Side-chain replacements in a nanobody against an NlpC/P60 domain

The target was an NlpC/P60 domain-containing protein from an unclassified Desulfotomaculum.

Target sequence: MQYKTGTNVDSIADLKKGDLVFFATDAPKPDITHVGIYIGAGRFIHAANKKEGTIISKLEEPKYLSAFRGGRRFL

Starting nanobody, numbered sequentially: EVQLVESGGGQVETGGSLRLSCQASGSTFSILEVAWFRQRPGKEREFVATISWRTGSTTYGSSVKGRFTISRDNAKSTVYLQMNSLKPEDTAVYYCYARRRKSTSWGQGTQVTVSS

A model of the two together, with the target as the first chain:
Amino acid sequence: MQYKTGTNVDSIADLKKGDLVFFATDAPKPDITHVGIYIGAGRFIHAANKKEGTIISKLEEPKYLSAFRGGRRFL
Amino acid sequence: EVQLVESGGGQVETGGSLRLSCQASGSTFSILEVAWFRQRPGKEREFVATISWRTGSTTYGSSVKGRFTISRDNAKSTVYLQMNSLKPEDTAVYYCYARRRKSTSWGQGTQVTVSS
């Protein structure tokens, strides 16, 4: 079934639990460098770095909002 | 490319209101969302509000929720920020931000000053 691909989520305001969230943290380069999973209420879970491991962060933090490059929904 | 021009800033007393406008030009059909950020004196730029270009869905920063309203007029390629119940801590340069699939654009900023 070739229609298993997800759909794009345009804005932070459109996110739902389970959506992937993508970030480009090496501005001005457009390449996606970081990914997380939206868990609702403006929060996402991600592998921050080796020291911190898997943590929950807020999308409204300036570094994540300015780096946000959209989401992806597979359901 | 998208260019953004903010307007509507100025000086207002505590408790007052202002309406900011952000007019987009260029490849506006490709905009995915438009947001407002602000930079208060001595602070880092912080999120204020965003609106989905296609769906009209909105989200607000915790410090402004209930007092500010973001809206859009896609026919005019314009986004507004209605700011009510203004406080001195709302004093900042307000920046419009537009995101497209592979690029982002910032406006020049407009100063809002709230006097006590």

All structures and binding effects described here came from computation rather than measurement.

The first design carried Y97N in the binder's CDR3. Here the replacement lowered predicted binding. Tyr97 had grazed the target's Leu65, Ser66, Phe68 and Arg69, whereas the smaller Asn97 made no lasting contact, and the binder's Arg99 also stopped resting against target Arg69. The ring may have helped to position its neighbor. The starting sequence remained the parent, meaning the best design so far and the basis for the next replacement.

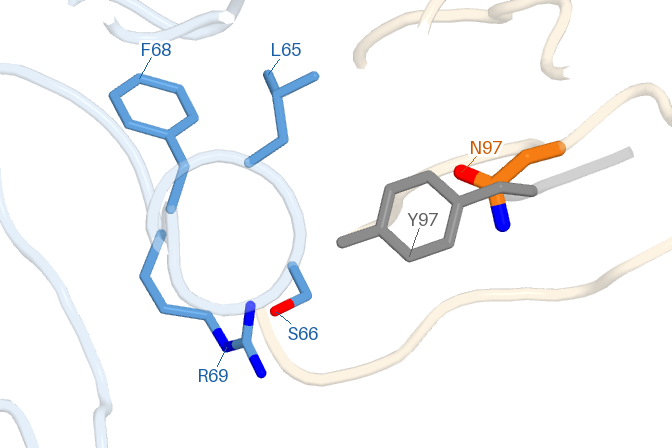
Y97N beside target Leu65, Ser66, Phe68 and Arg69, with the old side chain gray, the new one orange and the target's residues blue. Throughout, dashed lines are the polar contacts of just the one model drawn; the text goes by what most predictions agree on, which may be fewer bonds.

For this binder, E33A in CDR1 greatly hindered predicted binding and was dropped. Glu33 had lain against target Ser11 and formed a hydrogen bond with it. A methyl side chain cannot make that bond, which may explain the loss, although the variant could not be placed reliably on the target.

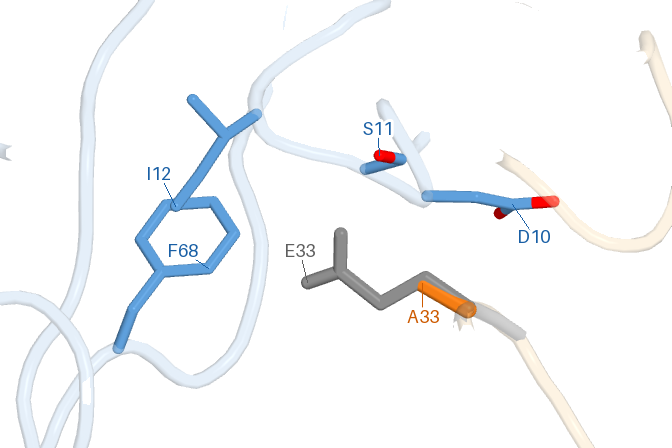
E33A laid onto the parent's pose, near target Asp10, Ser11, Ile12 and Phe68.

Introducing E33R and Y97F into the binder sharply decreased its predicted affinity, so the parent stood. The pair put a long, positive side chain in place of the partner of target Ser11 and removed the hydroxyl from binder position 97. No dependable complex emerged, and the two effects could not be separated.

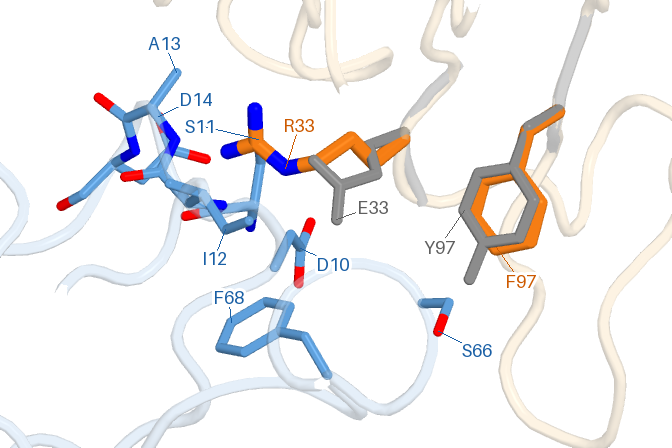
E33R and Y97F laid onto the parent's pose, near target Asp10 through Asp14, Ser66 and Phe68.

Here R99Y, in CDR3, lowered computed binding by a wide margin and was discarded. Arg99 had donated a hydrogen bond to the backbone of target Asp10 while leaning on target Phe68 and Arg69. A rigid ring may not have fitted where the flexible arginine did, but the variant's position was too uncertain to tell.

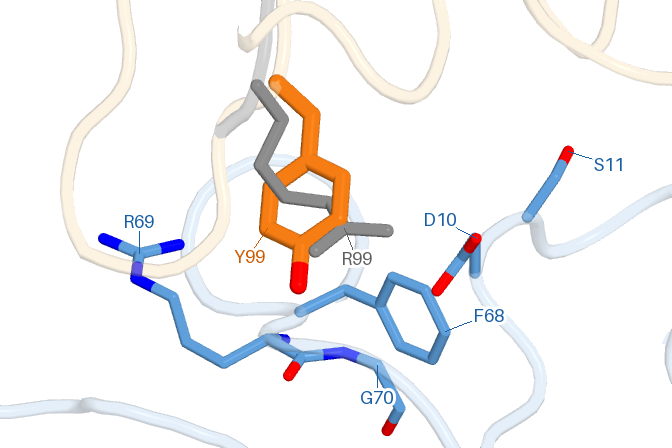
R99Y with target Asp10, Phe68 and Arg69.

For this binder, T59K in CDR2 was roughly binding-neutral in the prediction. Thr59 had touched target Ala13, and the longer Lys59 also reached Ile12 in the same helix. The added contact brought no clear benefit, and threonine stayed.

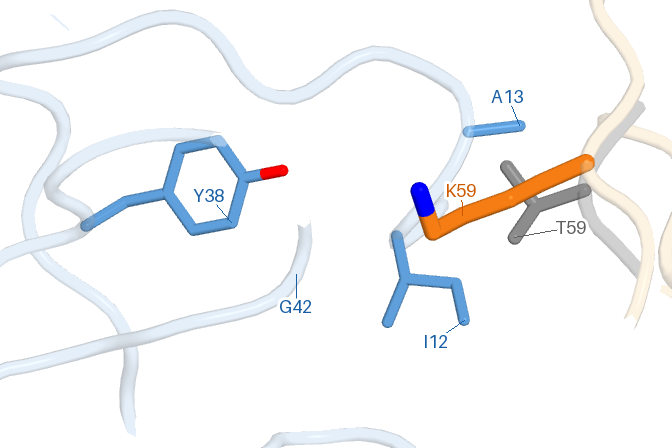
T59K beside target Ile12 and Ala13.

Introducing S57R and T58Y into CDR2 left the expected affinity about unchanged, and neither was kept. Arg57 preserved the contact with target Ala13 and exchanged serine's hydrogen bond to target Asp14 for a salt bridge. Tyr58 only brushed Ala13, as threonine had, while binder Phe47 gained contact with target Glu60. Surface salt bridges often do little more than repay the cost of taking water away from their charges, which may have applied here.

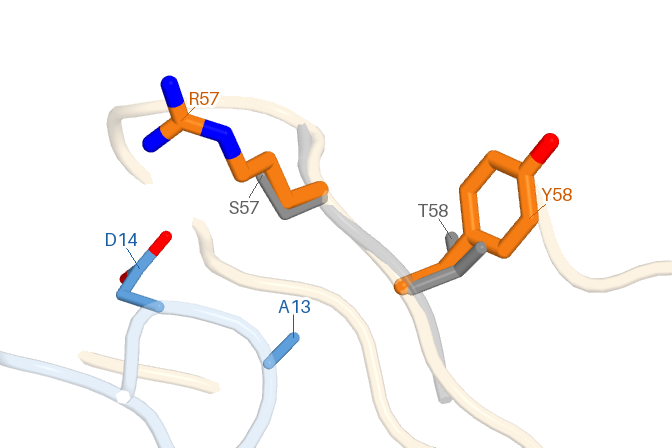
S57R and T58Y beside target Ala13 and Asp14.

Here Y97T and R99I together raised predicted binding, and this design became the parent. Thr97 had no persistent contact with the target. Ile99 gave up arginine's contacts with target Asp10 and Arg69 and settled against Leu65, Ser66 and Phe68, a largely nonpolar patch that plausibly suited a branched hydrocarbon.

The binder also shifted on the target. Its Glu33 left target Ser11 to lie against Ile12 and hydrogen-bond to that residue's backbone, its framework Phe37 reached target Pro62, and its Ser52 lost a hydrogen bond to target Asp14. Because the replacements arrived together, neither could be given sole credit.

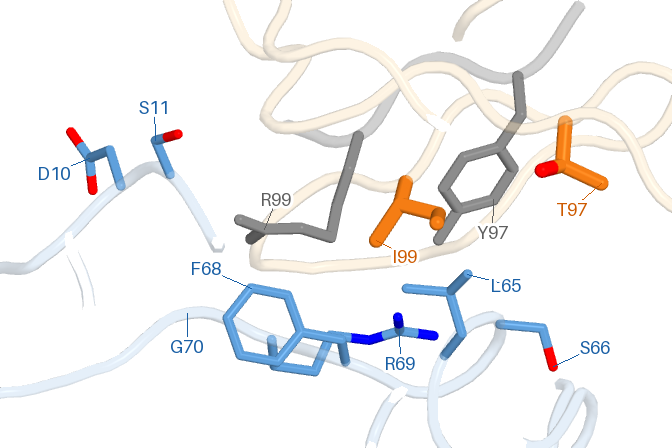
Y97T and R99I with target Asp10, Leu65, Ser66, Phe68 and Arg69.

For the new parent, the combination of V34I and S103A was predicted to be about binding-neutral and was not adopted. Neither valine nor isoleucine at binder position 34 engaged the target consistently, and Ala103 skimmed target Arg69 just as Ser103 had. Both positions seemed peripheral enough to tolerate small changes.

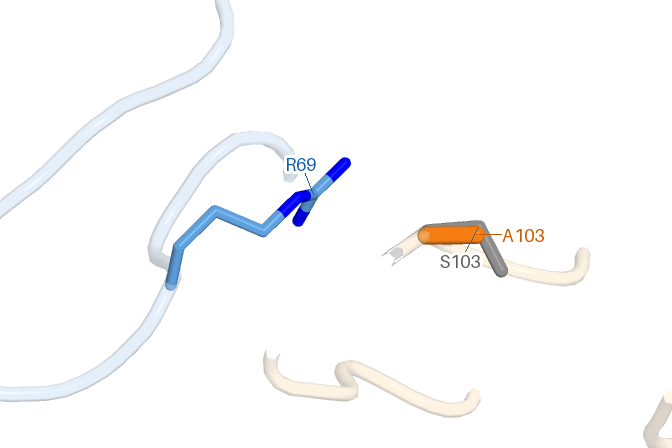
S103A beside target Arg69.

Introducing E33D into the binder decreased its modelled affinity, so glutamate stayed. Asp33 kept both interactions with target Ile12 and added packing and a hydrogen bond with Ser11. Elsewhere, however, binder Ile99 lost contact with target Ser66, and binder Arg101 lost its hydrogen bond to the backbone of target Gly71. The shorter acid may have made its local gains at the expense of the fit of CDR3.

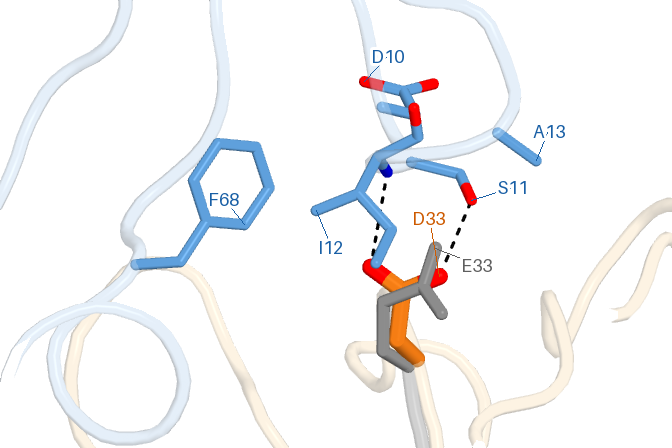
E33D with target Ser11, Ile12 and their neighbors.

Here I99Y lowered predicted binding severely and was rejected. It removed the isoleucine that had rested on target Leu65, Ser66 and Phe68, and left no trustworthy bound arrangement. Tyrosine at binder position 99 had now fared badly in two different parents, suggesting that this site could not accommodate its bulky, hydroxyl-tipped ring.

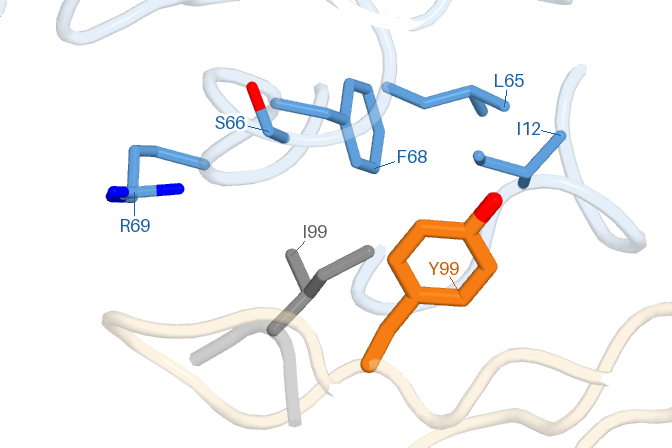
I99Y with target Ile12, Leu65, Ser66, Phe68 and Arg69.

For this binder, R100Y with S103T hindered computed binding, and the parent was retained. Both CDR3 positions had only glancing contacts before and after, 100 with target Phe68 and Arg69, and 103 with Arg69. The clearer changes were indirect: target Ser11 switched its hydrogen bond from binder Ser52 to Glu33, and binder Ile99 came away from target Ser66. A small rearrangement may have caused the decline, but it could not be assigned to either replacement.

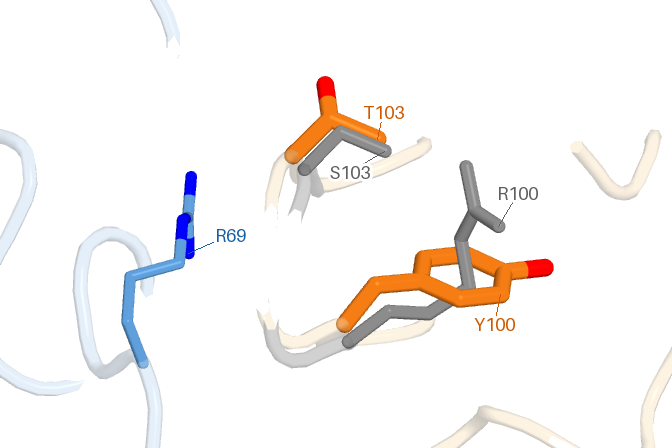
R100Y and S103T beside target Arg69.

Introducing R101W into CDR3 left the predicted affinity essentially unchanged. Arg101 had touched target Asn8, formed a salt bridge with Asp10, and hydrogen-bonded to the backbones of Val9, Arg69 and Gly71. Trp101 instead lay across target Asn8, Asp10, Arg69 and Gly70. Its broad ring apparently made up for the lost polar network without surpassing it, and arginine was kept.

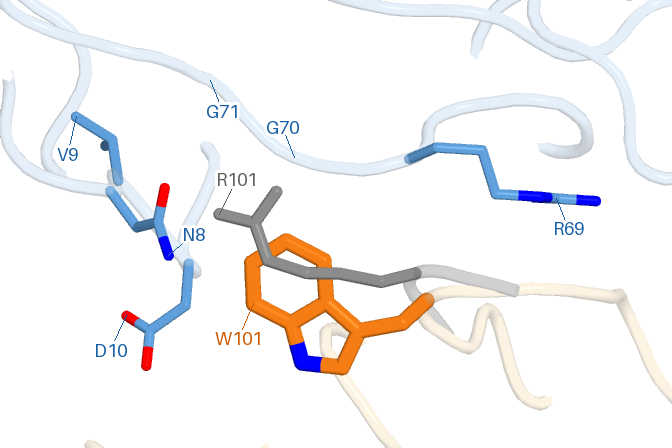
R101W with target Asn8 through Asp10 and Arg69 through Gly71.

Here I99V lowered modelled binding and was set aside. Valine, one carbon smaller than isoleucine, still reached target Phe68 but no longer Leu65 or Ser66, and binder Phe37 also lost contact with Ser66. Together with the tyrosine results, this suggested that the patch favored a side chain of quite particular size and shape.

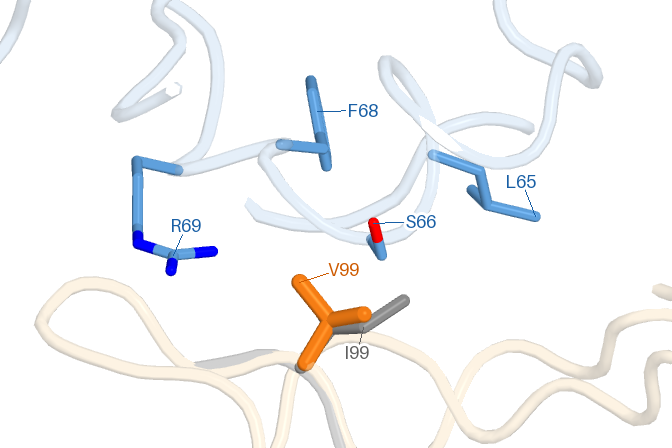
I99V with target Leu65, Ser66, Phe68 and Arg69.

For this binder, R101K was computed to be nearly binding-neutral, and the parent did not change. Lys101 held the salt bridge to target Asp10 but lost the backbone hydrogen bonds and the contact with target Asn8. As with tryptophan, the result implied that arginine's elaborate network was less essential than it looked.

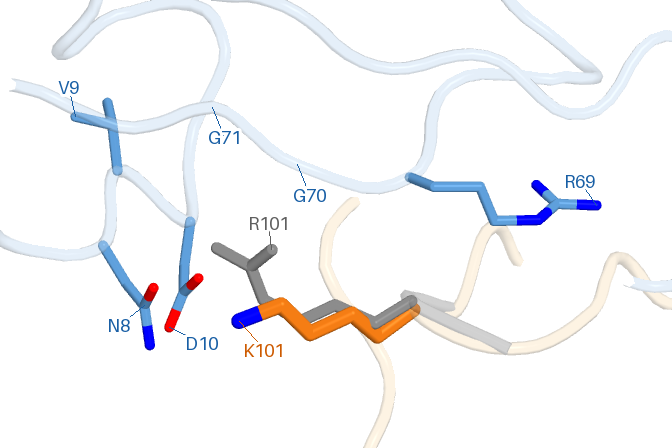
R101K with target Asn8, Val9, Asp10, Arg69 and Gly71.

Introducing E33Q into the binder increased its predicted affinity, and the design, which still carried Y97T and R99I, became the parent. Where Glu33 had engaged target Ile12, Gln33 rested against Ser11 and hydrogen-bonded to it. In CDR2, Thr50 gained contact with target Ile12, and Ser52 and Thr55 both gained hydrogen bonds to target Asp14. In exchange, binder Ser52 released target Ser11, and binder Phe37 and Ile99 lost touch with target Ser66.

Glutamine has the reach of glutamate without its charge. A reasonable inference was that a neutral amide sat more comfortably near the target's acidic Asp10 and Asp14, while still offering the hydrogen bond that alanine could not.

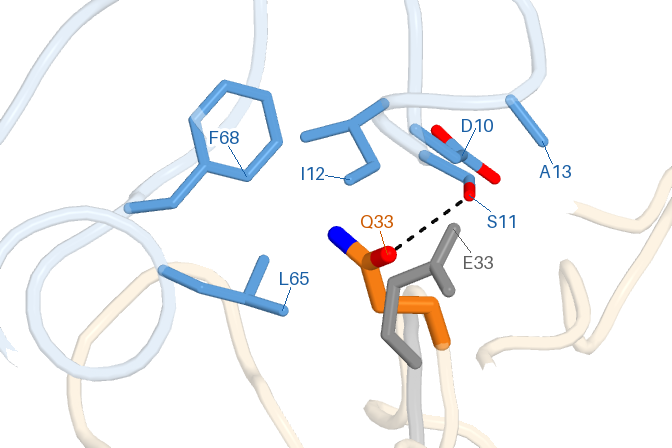
E33Q with target Asp10, Ser11, Ile12 and Ala13.

Here L32G, in CDR1, kept expected binding roughly steady and was not carried forward. Leu32 had leaned on target Asp10, while Gly32 came only into faint contact with Asp10 and Ser11. Binder Gln33 gained a hydrogen bond to the backbone of target Ile12, and binder Arg101 reached target Asn8, perhaps offsetting the missing side chain.

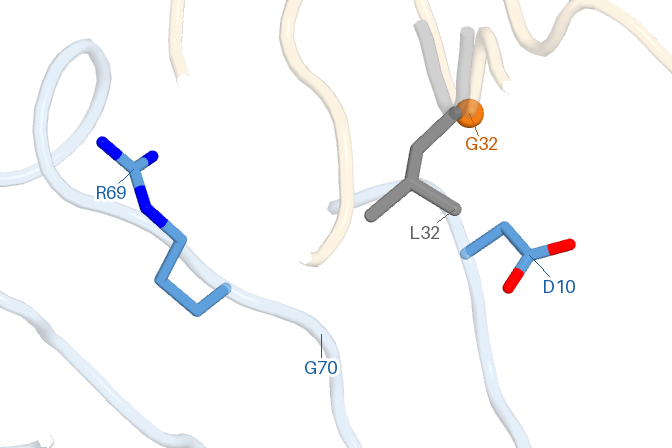
L32G with target Asp10, Arg69 and Gly70.

For this binder, Q33E with S52N strongly hindered predicted binding, and both were dropped. The restored Glu33 turned from target Ser11 back to Ile12. Asn52 gave up serine's hydrogen bond to target Asp14, bonding instead to the backbone of Asp10 and touching Ser11. Binder Thr50, Thr55 and Ser57 respectively lost packing with target Ile12, a hydrogen bond to Asp14 and packing with Ala13, although binder Trp106 gained contact with target Ser66. The drop exceeded the earlier gain from E33Q, suggesting that asparagine added its own cost, perhaps by unsettling CDR2.

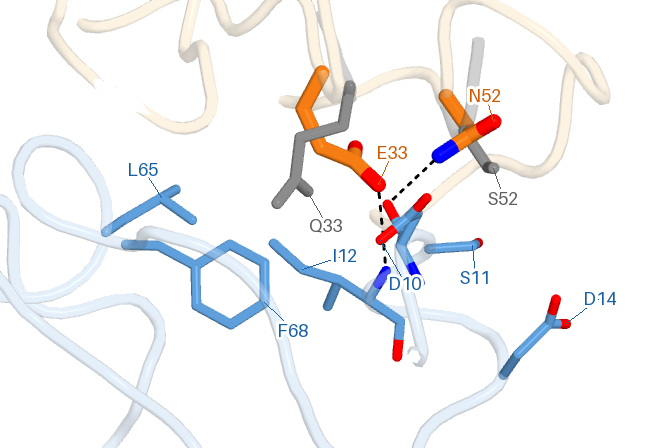
Q33E and S52N with target Asp10, Ser11, Ile12 and Asp14.

Introducing L32I into the binder decreased its computed affinity, so leucine stayed. Ile32 lay against target Asp10 as Leu32 had. Binder Gln33 gained a hydrogen bond to the backbone of target Ile12, and binder Arg101 gained contact with target Asn8 and a hydrogen bond to the backbone of Val9. These contacts did not explain the decline.

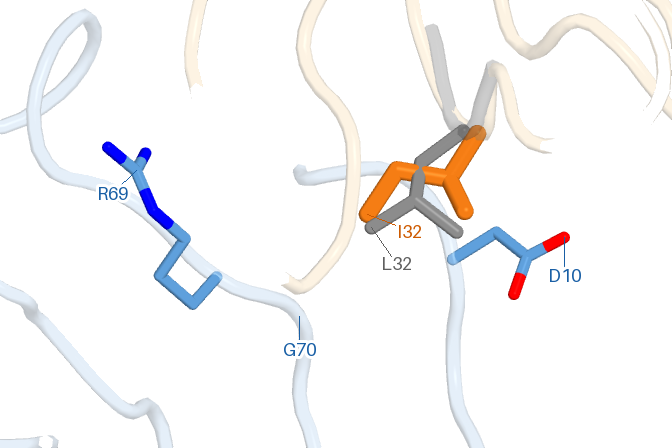
L32I with target Asp10, Arg69 and Gly70.

The best design overall combined E33Q, Y97T and R99I. It was predicted to bind far better than the starting nanobody, and its interface was modelled with confidence.

Final sequence: EVQLVESGGGQVETGGSLRLSCQASGSTFSILQVAWFRQRPGKEREFVATISWRTGSTTYGSSVKGRFTISRDNAKSTVYLQMNSLKPEDTAVYYCTAIRRKSTSWGQGTQVTVSS

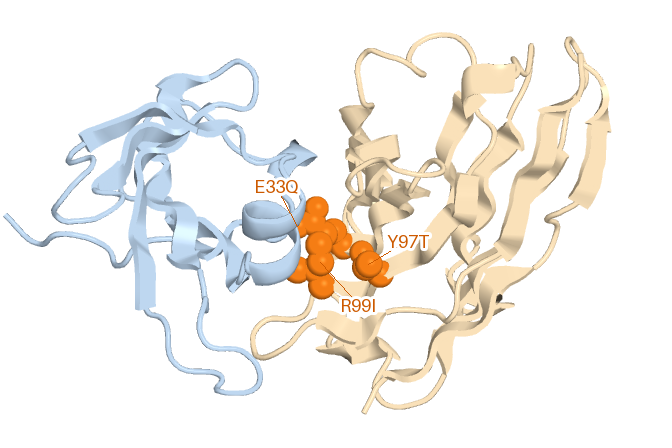
The whole final complex, with the target pale blue, the binder pale orange and the side chains that differ from the start as orange spheres.

Taken together, the predictions favored a binder that met two different surfaces. Along the target's acidic stretch from Asp10 to Asp14, they favored neutral hydrogen-bonding side chains: Gln33 for target Ser11, and the small hydroxyl-bearing Ser52, Thr55 and Ser57 for target Asp14, with Thr50 against target Ile12. The binder's positive Arg54 and Arg101 paired with target Asp10, though position 101 also accepted lysine or tryptophan. On the patch around target Pro62, Leu65 and Phe68, they favored nonpolar packing from framework Phe37 and Phe47 and from a medium-sized aliphatic residue, Ile99, which came with Thr97. Binder Lys102 added contact with target Pro30, and binder Thr104 hydrogen-bonded to target Arg69 and the backbone of Ser66.

The predictions argued against alanine or an acid at binder position 33, tyrosine or valine at 99, asparagine at 97 and isoleucine at 32. They also disfavored E33R with Y97F, R100Y with S103T, and Q33E with S52N. Extra contacts alone were a poor guide, and the predicted gains went with a closer match of charge and shape to these two surfaces.